Substitutions in a minibinder against an archaeal aspartate carbamoyltransferase regulatory chain

The target was the regulatory chain of an archaeal aspartate carbamoyltransferase.

Target sequence: MISSSKRDELIVSKIRNGTVIDHIPAGRALAVLRILGIRGSEGYRVALVMNVESKKIGRKDIVKIEDRVIDEKEASLITLIAPSATINIIRDYVVTEKRHLEVPKQIRGLIKCPNPQCITNNDVEAESRFITISIKPLKLKCKYCEMYITEDDVIRQIL

Starting binder sequence: GENEPDPIIRYIDAEGRRKQRQVPRSEKAIEELVTEIVLDIIRKLLKGKDKDADYTILMTVNRLEEDGQEIIRINVEVEEIKN

Folding the sequences together gives this model.
Amino acid sequence: MISSSKRDELIVSKIRNGTVIDHIPAGRALAVLRILGIRGSEGYRVALVMNVESKKIGRKDIVKIEDRVIDEKEASLITLIAPSATINIIRDYVVTEKRHLEVPKQIRGLIKCPNPQCITNNDVEAESRFITISIKPLKLKCKYCEMYITEDDVIRQIL
Amino acid sequence: GENEPDPIIRYIDAEGRRKQRQVPRSEKAIEELVTEIVLDIIRKLLKGKDKDADYTILMTVNRLEEDGQEIIRINVEVEEIKN
Repeated sequence: MISSSKRDELIVSKIRNGTVIDHIPAGRALAVLRILGIRGSEGYRVALVMNVESKKIGRKDIVKIEDRVIDEKEASLITLIAPSATINIIRDYVVTEKRHLEVPKQIRGLIKCPNPQCITNNDVEAESRFITISIKPLKLKCKYCEMYITEDDVIRQIL
Repeated sequence: GENEPDPIIRYIDAEGRRKQRQVPRSEKAIEELVTEIVLDIIRKLLKGKDKDADYTILMTVNRLEEDGQEIIRINVEVEEIKN
């Protein structure tokens, strides 16, 4: 008798080299993919596993990308919309590095302030800056106009 | 002097129709348009699906050259996983 464990084994084909972003809150995989952008190469593959059970966060999405390295700007954006996410770097079918994301205390230039009257949206010399007020739920405060920004505001801007 | 042809993106849309799009010869433009096409296909393929089910989406993006023309081929498949 052979049985498959439902308990955290991924059924999607394994990748040889690349990146697996795990523990994305369910429903956010496409925003993560938008942040990363999709390039092509010979045999470039992306797999999304969506709305699966997670002991850590209830329901999750997973993004698997062959031959992709995540840069610091991309990781920072992913952190804002998926702070629970784990970035796993795969070499020769083995996880060689695991990165837990942390929301930075200050956010500079990554996102626009949603207040159209903010100086950072009206002066080409002014860069956006935000202070992190809370992480669960994500709450940011614009340094200049003091408007509060929610997680949904950030996701809406990305998509 | 710009006689080199623009790359062409080829794909099957969510309705099963063959499509192709020209894109400026720029890695940024290619990435942006490929990303937009893929996200649009996925959104449309999922739109009528059971929102409580689990899904696996497998996509490939291949960049090839055919007779001096760069071709970018996108394939997207969606599988529903029953719980």

None of these binders was made or assayed, and all structures and binding effects are computed predictions.

The first variant carried L39Y in helix 1 of the binder, where Leu39 lay against the target's Leu30, Leu33 and Arg34. In the prediction, the substitution appeared inconsequential for binding, and the start remained the working design. Tyrosine kept Leu30 and Arg34 and exchanged Leu33 for the target's Leu159, while several contacts shifted elsewhere. The site seemed to have room for a larger uncharged side chain.

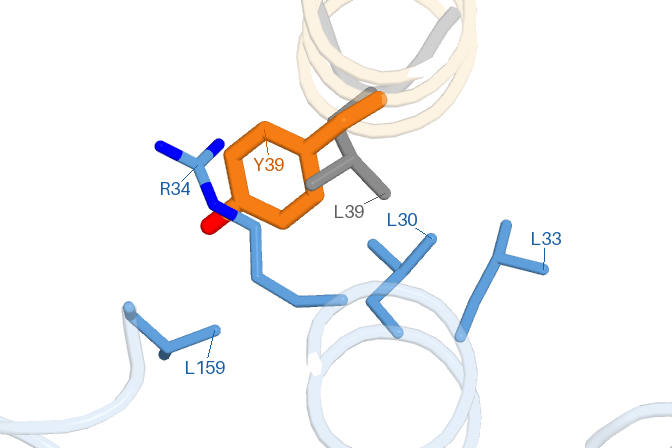
L39Y is shown with the old side chain in gray, the new one in orange and target residues Leu30, Leu33, Arg34 and Leu159 in blue. These views use one predicted model apiece and draw its polar contacts as dashes; only those that persist from model to model count as bonds in the text.

E31Y changed Glu31, earlier in the same helix, which touched the target's Gly37 and formed a salt bridge with its Arg39. The predicted outcome was a large loss of affinity. Tyrosine lay against target residues Gly37, Ile38 and Arg39 and hydrogen-bonded to the backbone of Leu36, but the salt bridge was gone. The bulky ring may have suited this loop poorly, although the contacts alone did not explain so large a loss.

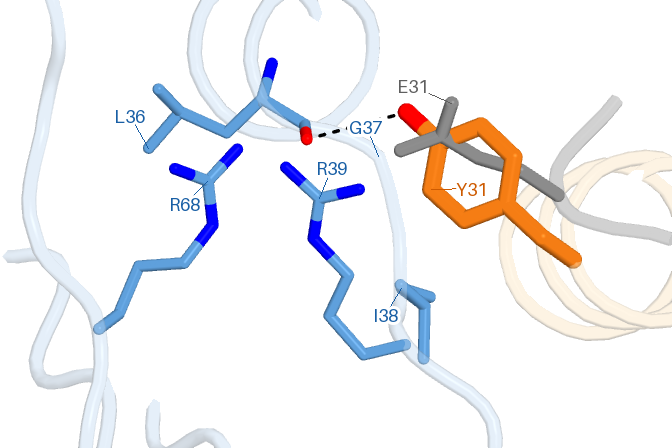
E31Y is shown beside target residues Leu36, Gly37, Ile38, Arg39 and Arg68.

E31Q replaced the same glutamate, the partner of the target's Arg39, with its neutral amide. The modelled complex appeared about as stable as that of the working design, which kept Glu31. Glutamine still touched Gly37 and Arg39 and formed a hydrogen bond in place of the salt bridge. This suggested that the charge was dispensable if a polar side chain of similar shape remained.

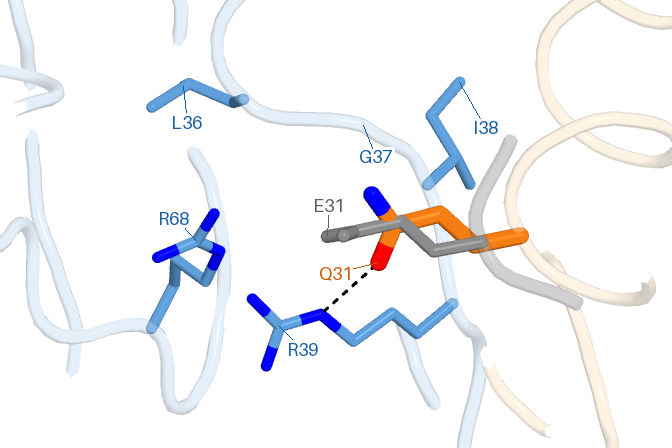
E31Q is shown beside target residues Leu36, Gly37, Ile38, Arg39 and Arg68.

L39K put a positive charge where the binder's leucine met the target's Leu30, Leu33 and Arg34. The outcome was a large loss of predicted binding. Lysine left all three and only grazed the target's Leu159, and the binder also lost contacts with target residues Ile38 and Gly40. A charge was probably unwelcome beside the two leucines, and the nearby arginine may have repelled it.

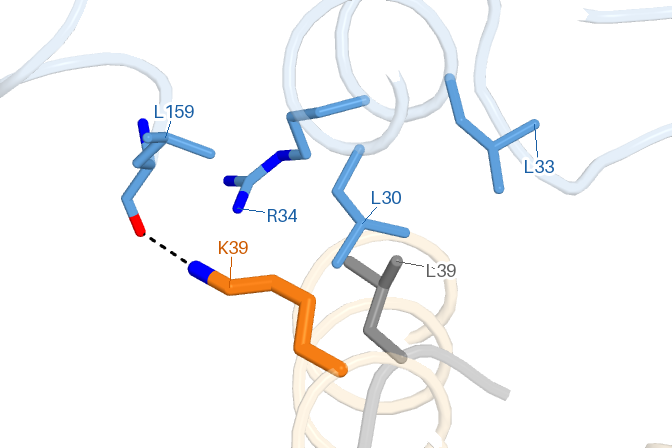
L39K is shown with target residues Leu30, Leu33, Arg34 and Leu159.

T56L lay in strand 3 of the binder, which paired with a target strand, and replaced a threonine that rested on the target's Val12. The substitution appeared beneficial to predicted binding and entered the working design. Leucine only brushed the target's Leu48 and Val49, while the binder's neighboring Ile57 gained contact with the target's Met50. The paired strands may have settled together better, but the leucine's own contacts did little to explain the gain.

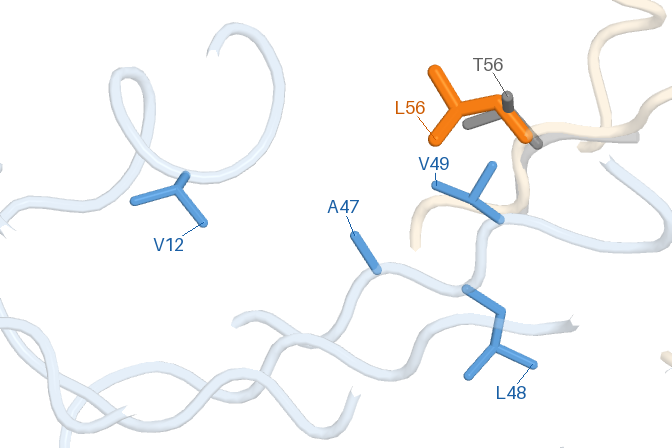
T56L is shown with target residues Val12, Ala47, Leu48 and Val49.

D52N removed a charge from the binder loop before strand 3, where Asp52 made only glancing contact with the target's Asn51 and Arg59. The prediction was for essentially unchanged affinity, so Asp52 stayed. Asparagine made the same faint contacts, suggesting that little depended on this charge.

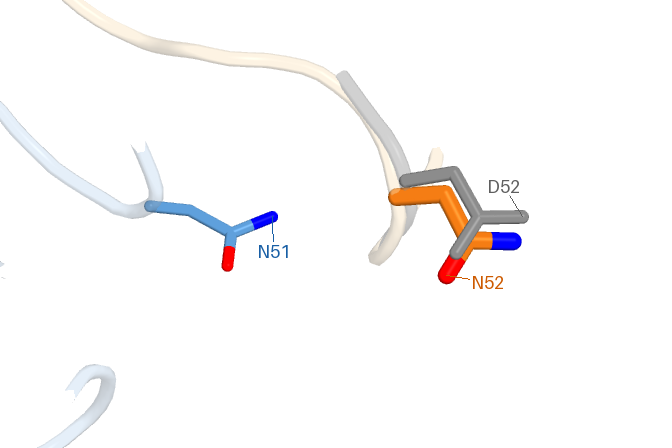
D52N is shown next to the target's Asn51.

M59F altered Met59 in binder strand 3, whose side chain sat against the target's Leu33, Val46 and Leu48 and whose backbone hydrogen-bonded to that of Val46. With phenylalanine, the computed complex looked as stable as that of the working design, and the substitution was not kept. The ring preserved all these contacts and also reached the target's Ile38. Touching more of this hydrophobic patch apparently brought no advantage in itself.

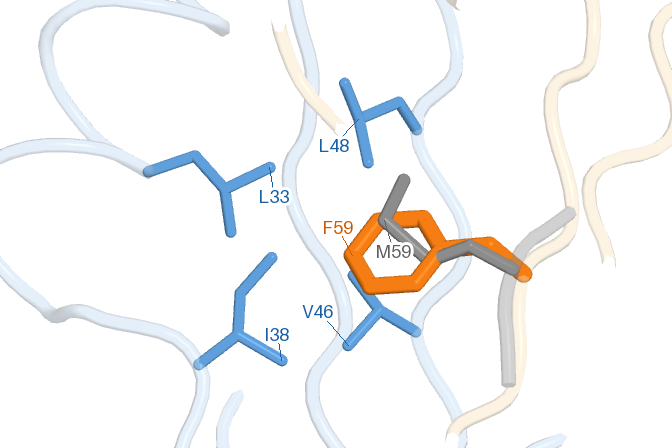
M59F is shown among target residues Leu33, Ile38, Val46 and Leu48.

M59I placed a shorter, branched side chain where that methionine met the target's Leu33, Val46 and Leu48. The result was a predicted gain in binding, and M59I joined T56L in the working design. Isoleucine kept the backbone hydrogen bond but, of those three residues, packed only against Val46. Added contact therefore did not explain the gain. Side chains branched at the beta carbon favor strand conformations, so isoleucine may have steadied the pairing at this position.

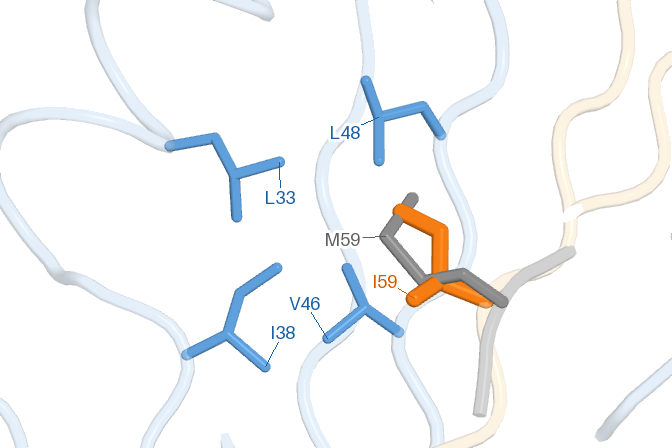
M59I is shown among target residues Leu33, Ile38, Val46 and Leu48.

A53L enlarged the binder's Ala53, a loop residue that hydrogen-bonded through its backbone to the target's Asn51. It appeared to make no real difference to modelled binding and was not carried forward. Leucine kept that bond and added nothing, presumably because its side chain found no target surface to rest on.

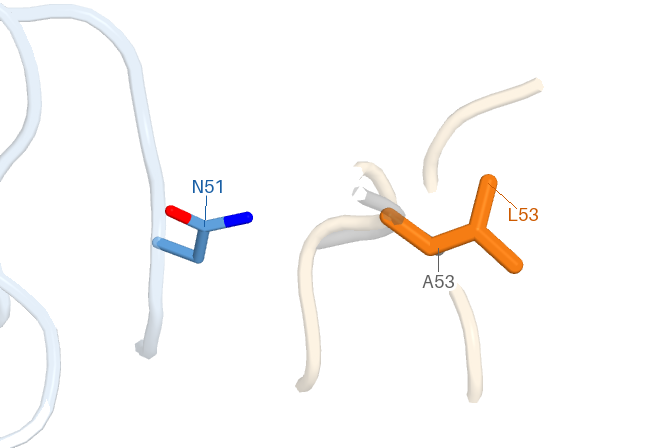
A53L is shown next to the target's Asn51.

L39E introduced a negative charge in binder helix 1, in place of the leucine that touched the target's Leu30, Leu33 and Arg34. Predicted affinity fell sharply. Glutamate formed a salt bridge with Arg34 but lost both leucines. Taken with L39K, this suggested that a charge of either sign was costly here, and that a salt bridge could not repay the lost hydrophobic contact.

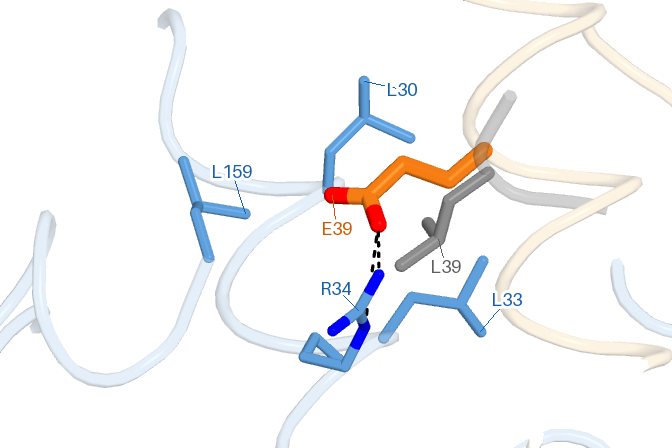
L39E is shown with target residues Leu30, Leu33, Arg34 and Leu159.

L39M exchanged the same leucine for a flexible nonpolar residue, again facing the target's Leu30, Leu33 and Arg34. The predicted complex was about as stable as that of the working design, which retained Leu39. Methionine held both target leucines but not Arg34, and the binder's Leu58 picked up the target's Leu10. Keeping the hydrophobic surface covered was probably enough.

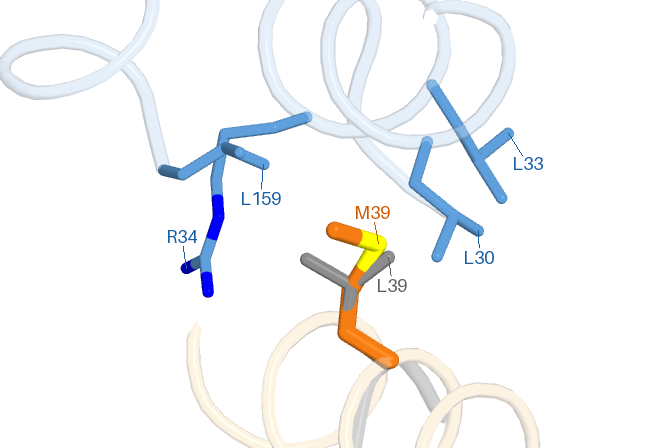
L39M is shown with target residues Leu30, Leu33, Arg34 and Leu159.

L39Q presented a polar but uncharged side chain to those three partners of the binder's Leu39. The outcome was no real change in predicted binding, and leucine again stayed. Glutamine lay against the target's Leu30 and Arg34 and hydrogen-bonded to the backbone of Leu30. Every tolerated residue here was neutral and reached Leu30, so those features seemed to matter more than strict hydrophobicity.

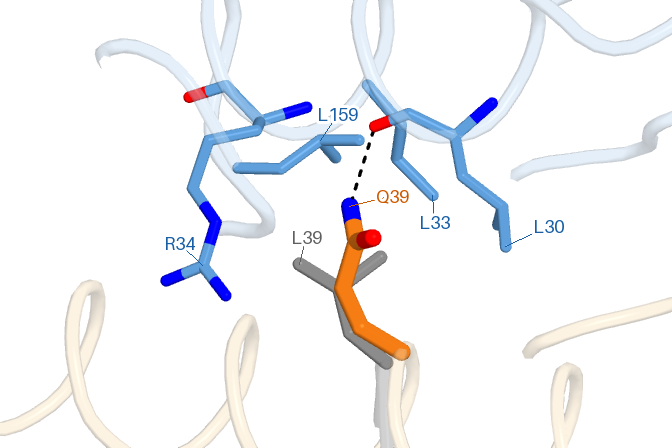
L39Q is shown with target residues Leu30, Leu33, Arg34 and Leu159.

K51A trimmed Lys51 in the binder loop, whose backbone hydrogen-bonded to the target's Asn51. The substitution appeared neutral for computed binding and was not adopted. Alanine made the same bond, as might be expected of an interaction that did not use the side chain.

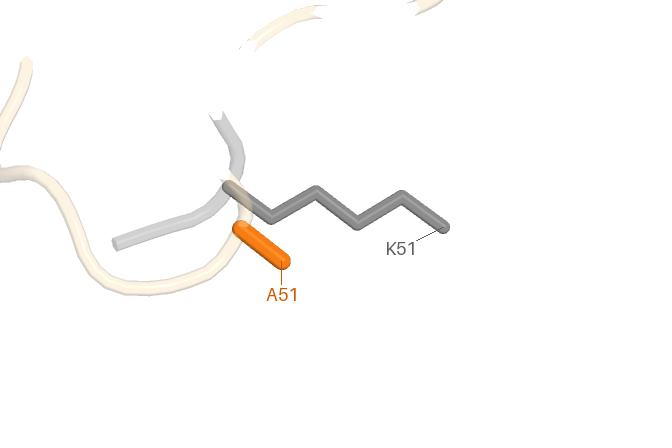
K51A is shown with no target residue close enough to be drawn.

D54G removed the side chain of the binder's Asp54, just before strand 3, which touched the target's Val52 and formed a salt bridge with its Arg59. The predicted outcome was a gain of affinity, and the working design took up D54G. Glycine lost both interactions and only skimmed the target's Met50 and Asn51, so the contacts did not account for the improvement. Glycine can adopt backbone angles that strain other residues, and it may have eased the passage from loop to strand.

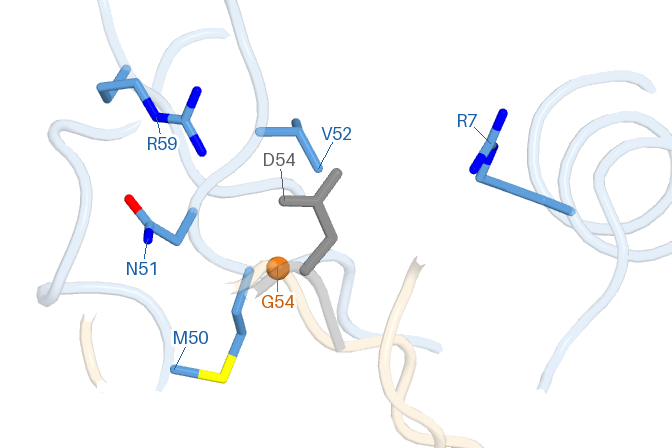
D54G is shown with target residues Arg7, Met50, Asn51, Val52 and Arg59.

L56E put a charge at the binder's Leu56, which by now rested on the target's Leu10. Carrying glutamate, the modelled complex appeared as stable as that of the working design, and Leu56 was retained. Glutamate lightly touched the target's Ile11, Leu48 and Val49, while the binder's Leu58 lost contact with the target's Ala47. The earlier gain at this position may thus have owed more to removing threonine than to adding a hydrophobic group.

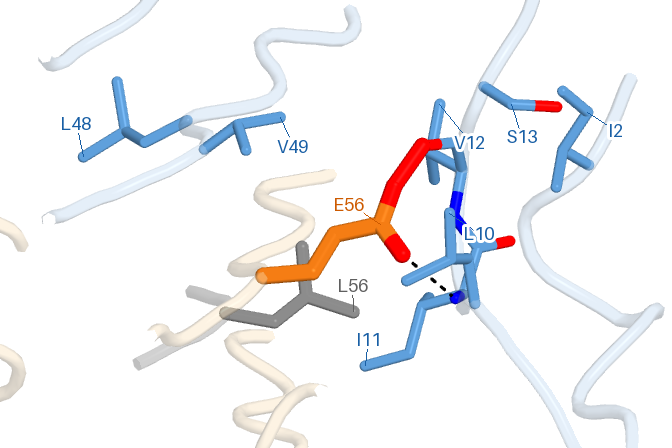
L56E is shown with nearby target residues, including Leu10, Ile11, Val12, Leu48 and Val49.

T35H changed Thr35 in binder helix 1, which touched the target's Gly37 and hydrogen-bonded to the backbone of its Ile38. The outcome was a loss of predicted binding. Histidine contacted the target's Arg34, Gly37 and Ile38 but lacked the hydrogen bond, and the binder's Leu39 lost the target's Leu33 and Arg34. Salt bridges appeared from binder Glu31 to target Arg39 and from binder Glu32 to target Arg34, but apparently could not make up for the close fit of the smaller threonine.

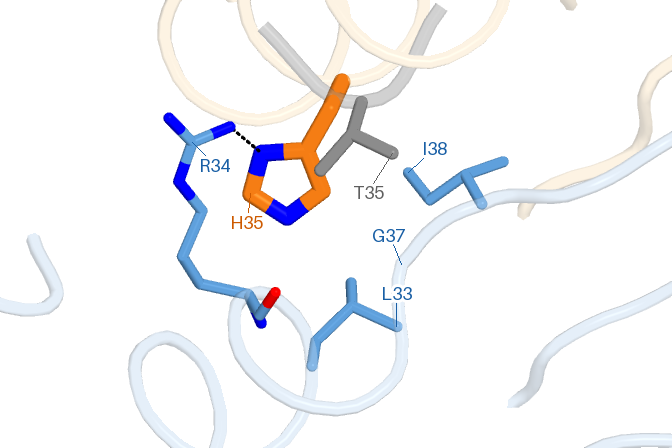
T35H is shown with target residues Leu33, Arg34, Gly37 and Ile38.

The best design overall carried D54G/T56L/M59I. It was predicted to bind far better than the start, and its interface was modelled with confidence.

Final binder sequence: GENEPDPIIRYIDAEGRRKQRQVPRSEKAIEELVTEIVLDIIRKLLKGKDKDAGYLILITVNRLEEDGQEIIRINVEVEEIKN

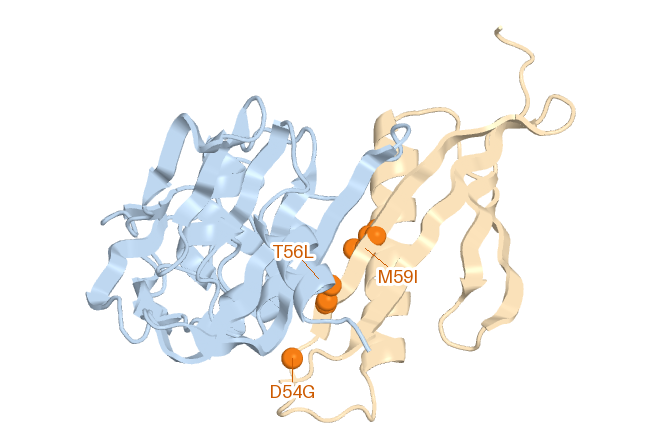
The whole final complex is shown with the target in pale blue, the binder in pale orange and D54G/T56L/M59I marked by orange spheres.

Against this target, the predictions favored a binder that combined a paired strand with a closely packed helix. Binder residues Tyr55, Ile57, Ile59 and Val61 made backbone hydrogen bonds along the target from Met50 to Gly43. Isoleucine did better at binder position 59 than methionine or phenylalanine, and leucine did better than threonine at 56, where glutamate served about as well as leucine. Glycine was preferred to aspartate at 54. Binder positions 51 to 53 held the target's Asn51 through their backbones and were indifferent to the side chains tried.

On the binder helix, the nonpolar Val34, Val38, Ile42 and Leu46 covered the target's Ile38, Leu30 and Met50, although none was varied. The predictions favored an uncharged residue at binder position 39 that could reach the target's Leu30, a hydrogen-bonding threonine at 35, and glutamate or glutamine at 31. They disfavored either charge at 39, histidine at 35 and tyrosine at 31, even where these brought new salt bridges or added contacts.